# Nanobody changes at the surface of a heme NO-binding protein

The target was a bacterial heme NO-binding domain-containing protein.

Target sequence: MKGIVFTEFLEMVEEKFGYELVDLLLCEESLASGGVYTAVGTYDHGEMVTLVTNLSQQTGLPVPELLRTYGRYMFASFTRSYRPFVERATSAFELLSSVHHYIHVEVRKLYPDAELPHFTVEQPAANHLTMRYESERRLSDFAHGLIEGCLTHFNEKATVVQKKLTSDGTVVLFDIVKD

Starting nanobody, numbered sequentially: DVQLVESGGGLVQAGGSLRVSCAASGRTDSIGNMGWFRQAPGKEREFVAAIVLFVPFTYYADSVKGRFTISRDSAKNTVYLQMNSLKPEDTAVYYCAAARYFSRRGLYNPELYNYWGQGTQVTVSS

Here is the predicted structure of the unmutated complex.
Amino acid sequence: MKGIVFTEFLEMVEEKFGYELVDLLLCEESLASGGVYTAVGTYDHGEMVTLVTNLSQQTGLPVPELLRTYGRYMFASFTRSYRPFVERATSAFELLSSVHHYIHVEVRKLYPDAELPHFTVEQPAANHLTMRYESERRLSDFAHGLIEGCLTHFNEKATVVQKKLTSDGTVVLFDIVKD
Amino acid sequence: DVQLVESGGGLVQAGGSLRVSCAASGRTDSIGNMGWFRQAPGKEREFVAAIVLFVPFTYYADSVKGRFTISRDSAKNTVYLQMNSLKPEDTAVYYCAAARYFSRRGLYNPELYNYWGQGTQVTVSS
């Protein structure tokens, strides 16, 4: 997992919860990195799981809600750092439809070892998009947050619903209906 | 840099309902949670309710749980407190407050709130 994922997460934690909580999370002894992350480094995704789990314990907020918060934060970060990817689209559905075939391809040009979920996108109606999420990492709540961030960026309102297609959450259907 | 303005206070009969509002302006993107406190004459300011602004969670004092509902209209940067089944003991000045950072244990502590409104009077007659 690329270090920018960790540095952006910790920036979100500082923004929402303050610096003292960031320090607490980084003192976790099970972090192989020693709590030191650089954007260009590569770190075990298990450290991300540890950080999110400890954040949940300290705040009393559920892991799914924290992952969605981070997804919204991370999308806003993408709009600042990777404007060409976002500016090609004129709507949230246009951008979301391009994730697997364009966005992930461009991400791999920058980060050749990136581990990315598989998305299958269909649009049954003009106001209705479906996204089939597939990943062994089970980060559908983070993907949910990214979708919400995308909708916010385009100033579009929609209802986003997850449906687990497998009990372990490795396959999830997102149902997105514009108001 | 954050201003809070309460409205909607007044006189109401016991068993009645009232809704107070808090409009936030200025640098509202720096707020983690908003809450309501109240102060009766001769008493200390006490926690009533809080709403977290980045997750759909709300918290209530035991004395108001089931009777009061806190909610938010993000488009208007406004937080509401719907007060039902009002009792004379609910008579107080109601203050809106905002905290920069979310802290679950800090929700109840007025010293951890960075911004305060002027207050709005709620009077419940028997």

All structures and effects on binding described here came from computation, not experiment.

## CDR1 and the aromatic contacts

The first design, Gly32Asn, was predicted to bind more tightly than the starting nanobody. The CDR1 glycine had made no lasting contact, whereas asparagine hydrogen-bonded to the backbone of target Glu15 and rested against target Lys16. Its short, neutral amide probably suited this charged patch. The design became the template, meaning the leading sequence on which later changes were made and against which they were judged.

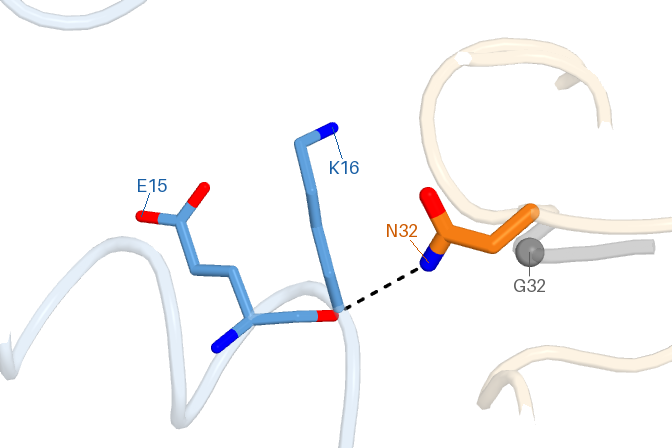
Gly32Asn beside target Glu15 and Lys16, with the old side chain gray, the new one orange and target residues blue. Here and below, any dashes link polar atoms that lie close in one sampled model; a bond that most other predictions lack is treated as absent in the text.

With Phe54Tyr + Phe57Lys + Phe102Tyr, the modelled hold on the target was far looser, and no reliable pose emerged. In the template, Phe54 and Phe57 of CDR2 and Phe102 of CDR3 had all touched target Leu61, with Phe54 and Phe102 also meeting target Phe17. Hydroxyls and a charge may have suited this greasy patch poorly, but no single change could be blamed.

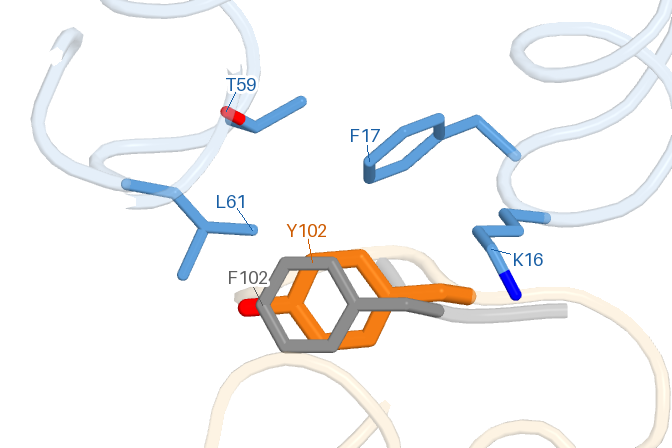
Phe102Tyr, overlaid on the template's pose, with target Lys16, Phe17, Thr59 and Leu61.

Introducing Asn32Asp sharply lowered predicted binding and left the nanobody's placement uncertain. Aspartate matches asparagine in size but cannot donate a side-chain hydrogen bond. Since glycine had managed without that bond, the larger problem was probably negative charge beside target Glu15.

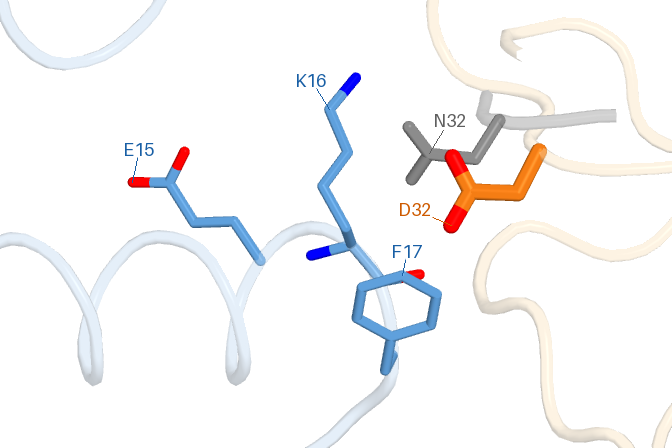
Asn32Asp with target Glu15, Lys16 and Phe17.

Phe54Ile showed a large loss in computed affinity, with no dependable binding geometry. The ring had lain against target Lys16, Phe17, Leu61 and Thr69, while the residue's backbone hydrogen-bonded to target Thr69 and Arg72. Isoleucine is also hydrophobic, so the site apparently needed the ring's reach or flat shape.

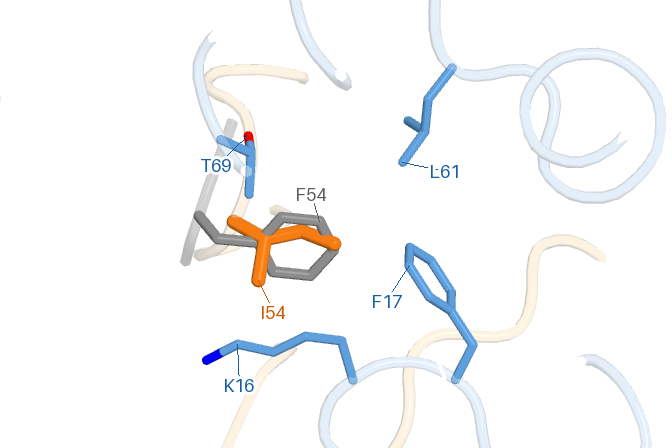
Phe54Ile among target Lys16, Phe17, Leu61 and Thr69.

Predicted engagement faded greatly with Asn32Glu + Tyr101Lys, which could not be placed convincingly. Tyr101 in CDR3 had covered target Glu15, Phe17 and Gly18. Losing that ring could have mattered, as could bringing another acid to position 32.

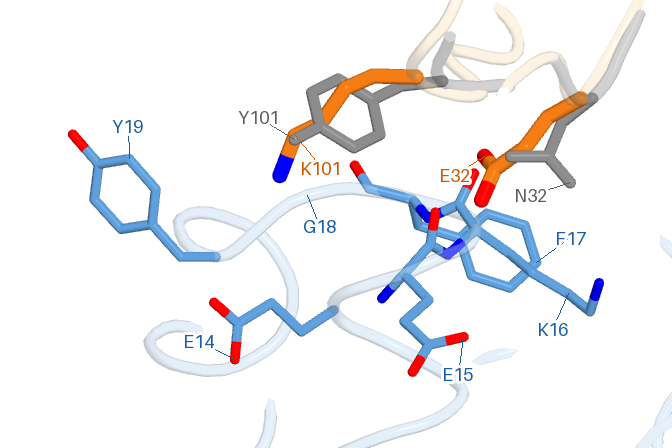
Asn32Glu + Tyr101Lys, overlaid on the template's pose, along target Glu14 to Tyr19.

Val55Arg + Arg100Asp + Phe102Val strongly disfavored binding in the model, leaving no trustworthy pose. Val55 in CDR2 had sat against target Leu61 and Glu65, while Arg100 in CDR3 had only grazed target Glu15 and Lys16. Phe102 had touched target Phe17, Thr59 and Leu61 and formed a backbone-to-backbone hydrogen bond with target Lys16. Shrinking it was one plausible cause among several.

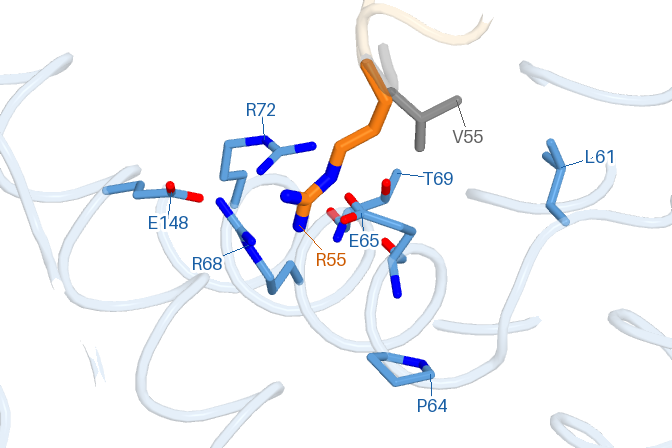
Val55Arg, overlaid on the template's pose, near target Leu61, Glu65, Arg68 and Arg72.

Val55Asn + Arg100Phe + Phe102Tyr was expected to bind far less tightly than the template, and its orientation was unresolved. Two of the changes brought polar groups toward target Leu61, and the third removed a charge near target Glu15. Their separate effects remained unknown.

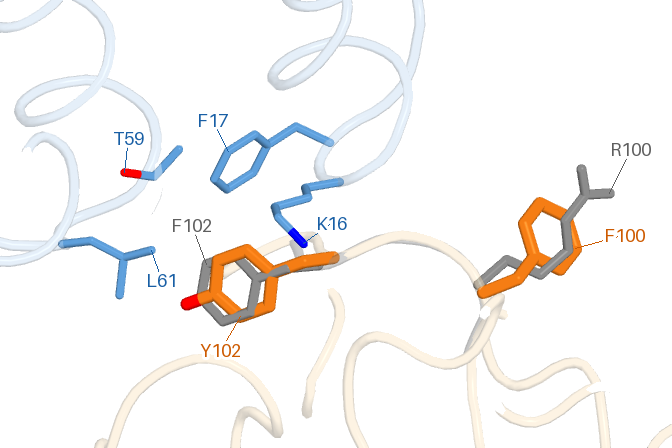
Arg100Phe + Phe102Tyr, overlaid on the template's pose, with target Lys16, Phe17, Thr59 and Leu61.

## CDR2 beside target Leu61 and Glu65

Phe57Trp loosened the predicted hold. Tryptophan touched the same target residues as phenylalanine, Leu61, Pro62 and Glu65, while the binder's Phe102 lost contact with target Thr59. The bigger ring found no new partner and may have nudged the nanobody out of position.

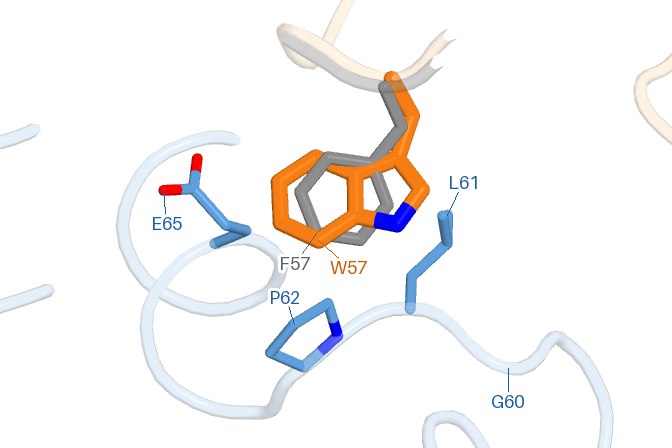
Phe57Trp with target Gly60, Leu61, Pro62 and Glu65.

Introducing Pro56Gln + Tyr59Lys lowered modelled binding. Proline had leaned on target Glu65, which glutamine hardly reached, and the binder's position 59 lost its faint touch on target Leu61. Binder Asn32 gained a hydrogen bond to target Lys16, but binder Phe57 drew away from target Pro62 and Glu65. Proline's rigidity may have helped shape the loop.

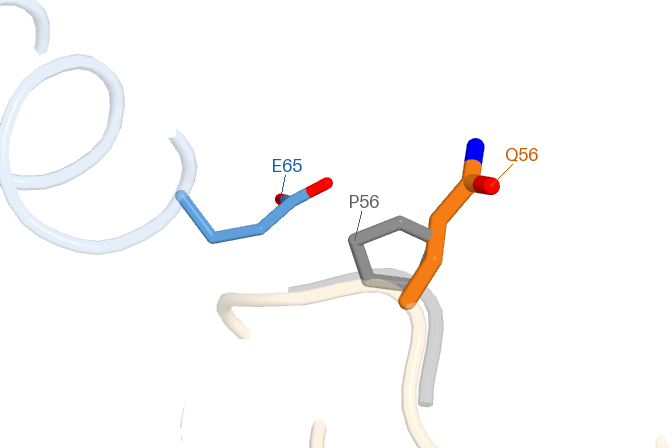
Pro56Gln beside target Glu65.

## The loops around target Lys16 and Phe17

Asn32His + Val55Leu + Tyr101Lys brought a steep drop in computed affinity and no credible complex. It altered the hydrogen-bonding side chain at target Glu15, enlarged the residue against target Leu61 and removed the ring over target Gly18. Any of these could have contributed.

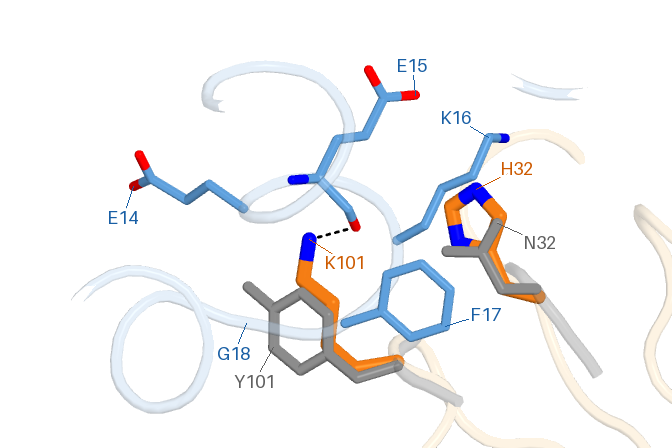
Asn32His + Tyr101Lys along target Glu14 to Gly18.

With Val52Leu + Tyr101His, predicted engagement remained about steady, and the template was kept. Leucine in CDR2 reached target Leu61, where valine had made no regular contact. Histidine stayed on target Phe17 and Gly18 but traded Glu15 for Lys16. Meanwhile, binder Pro56 left target Glu65 and binder Phe102 left target Thr59, so gains and losses may have cancelled.

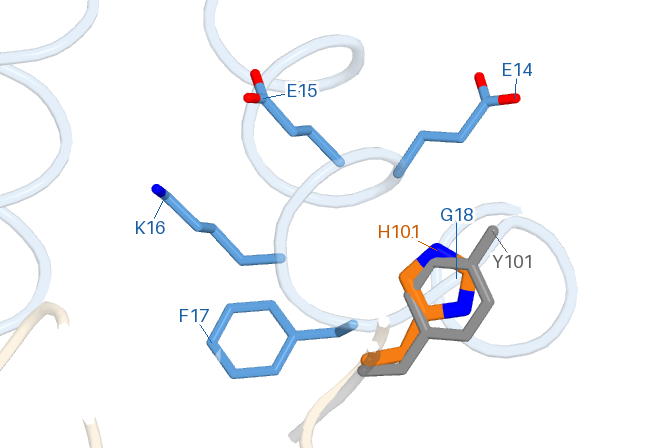
Tyr101His along target Glu14 to Gly18.

Phe102Asn heavily disfavored modelled binding, and no pose could be trusted. Asparagine could in principle still offer its backbone to target Lys16, but it could not cover target Phe17, Thr59 and Leu61 as the ring had. This lone change suggested that the side chain itself mattered.

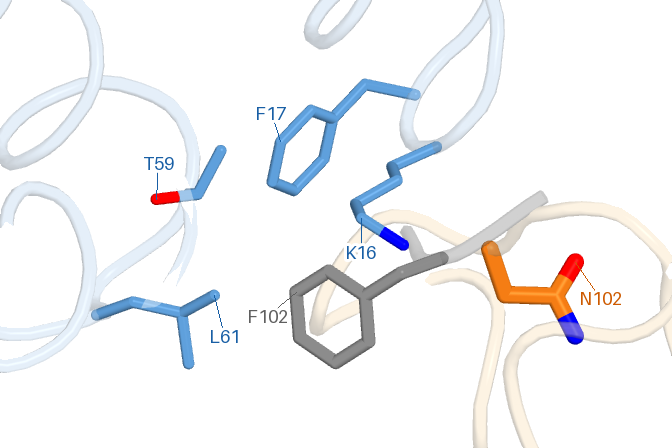
Phe102Asn, overlaid on the template's pose, with target Lys16, Phe17, Thr59 and Leu61.

Asn32Gln + Phe54Asn + Val55Met was predicted to bind much more weakly, with no clear docking position. It lengthened the side chains facing target Glu15 and Glu65 and removed the ring against target Phe17 and Leu61. Ring loss was a likely contributor, given Phe54Ile, but was not isolated here.

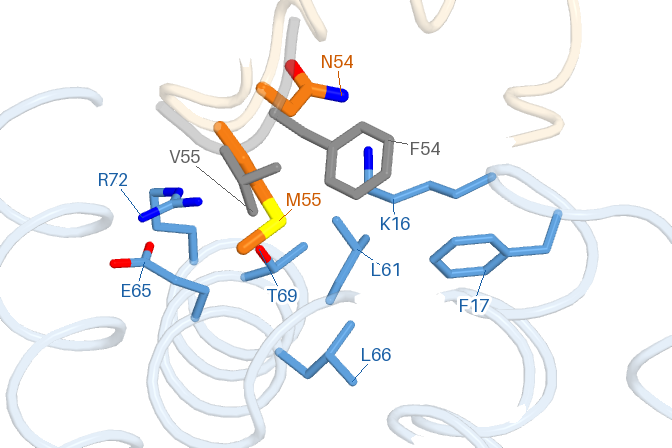
Phe54Asn + Val55Met, overlaid on the template's pose, near target Phe17, Leu61, Glu65 and Thr69.

## The margins of the interface

Asn33Val + Leu107Val tightened the computed hold and became the template. Neither position, in CDR1 and CDR3 respectively, touched the target consistently before or after. Binder Tyr101 picked up target Lys16 and binder Phe57 let go of target Glu65, but these shifts did not clearly explain the gain.

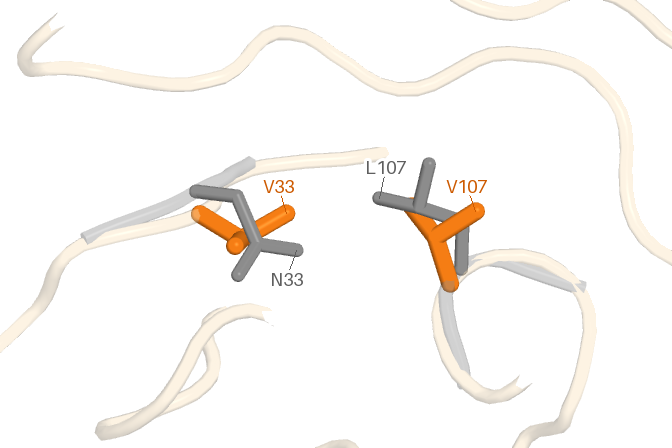
Asn33Val + Leu107Val, with no target residue close enough to draw.

Introducing Phe57Ala + Asn109Arg + Leu112Glu raised predicted binding, and all three changes were carried forward. Phenylalanine had rested on target Leu61 and Pro62, whereas alanine merely brushed Leu61. The two CDR3 positions stayed clear of the target. Contacts did not account for the improvement, though the ring at 57 was evidently dispensable in this combination.

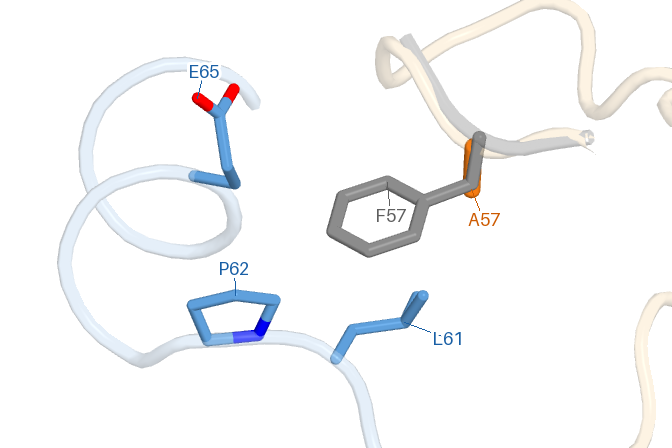
Phe57Ala with target Leu61, Pro62 and Glu65.

## Positions 56 and 101

Asn32Tyr + Pro56Asn + Tyr101Met registered a loss in computed affinity. Tyr32 hydrogen-bonded to target Glu15 and lay against it and Lys16, while the backbone of Asn56 hydrogen-bonded to target Glu65. Methionine, however, touched only target Lys16, where Tyr101 had spanned Glu15 through Gly18. The new bonds may not have repaid that lost coverage.

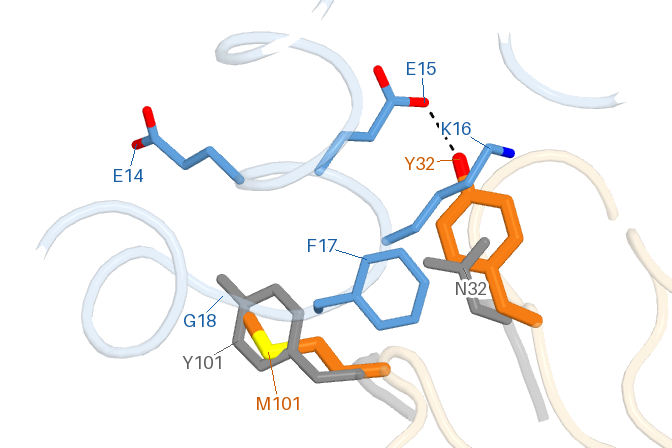
Asn32Tyr + Tyr101Met along target Glu14 to Gly18.

Modelled engagement fell off steeply with Pro56Asp + Tyr101Asp. Asp56 scarcely met target Glu65, and Asp101 retained only target Phe17 from tyrosine's broad footprint. Both changes put acids near target glutamates, so repulsion probably compounded the lost packing.

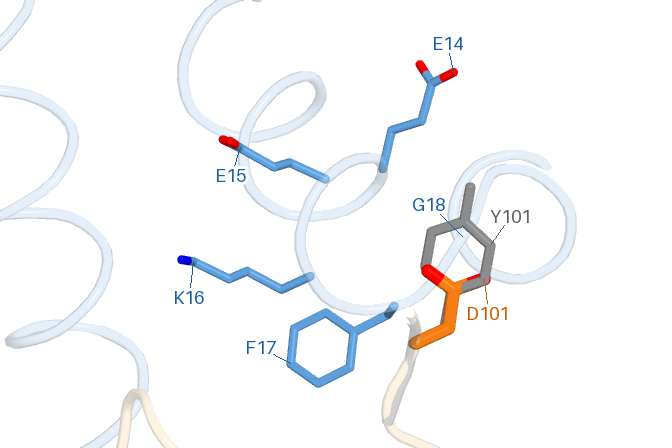
Tyr101Asp along target Glu14 to Gly18.

## What the predictions favor at this target

The best design combined Gly32Asn + Asn33Val + Phe57Ala + Leu107Val + Asn109Arg + Leu112Glu. It had a confidently modelled interface and was predicted to bind far better than the starting nanobody.

Final sequence: DVQLVESGGGLVQAGGSLRVSCAASGRTDSINVMGWFRQAPGKEREFVAAIVLFVPATYYADSVKGRFTISRDSAKNTVYLQMNSLKPEDTAVYYCAAARYFSRRGVYRPEEYNYWGQGTQVTVSS

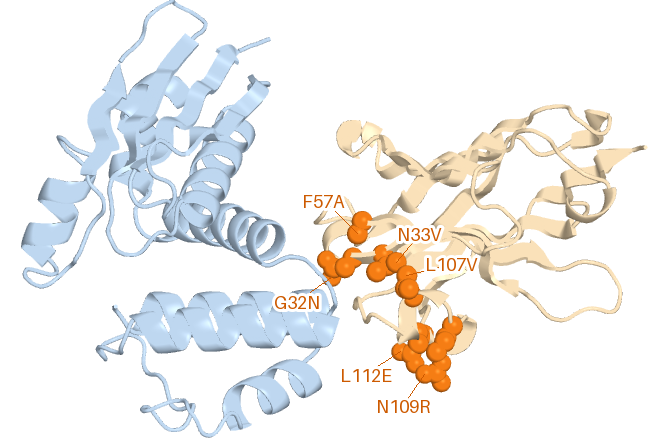
The final complex, with the target pale blue, the binder pale orange and side chains that differ from the start as orange spheres.

The predictions favored phenylalanine at binder positions 54 and 102, both against target Phe17 and Leu61. Their backbones added hydrogen bonds, from 54 to target Thr69 and Arg72 and from 102 to target Lys16. Position 32 did best with neutral asparagine at the backbone of target Glu15. Position 101 appeared to want a ring over target Glu15 to Gly18, either tyrosine or, alongside Val52Leu, histidine.

The binder's compact Val55 and Pro56 lay against target Glu65, with Val55 also on Leu61, though neither was changed alone. Binder Arg104 added a contact with target Thr59, and position 57 could be small.

The computed results argued against giving up the rings at 54 or 102, enlarging 57 to tryptophan, and placing acids near target Glu15 or, less certainly, Glu65.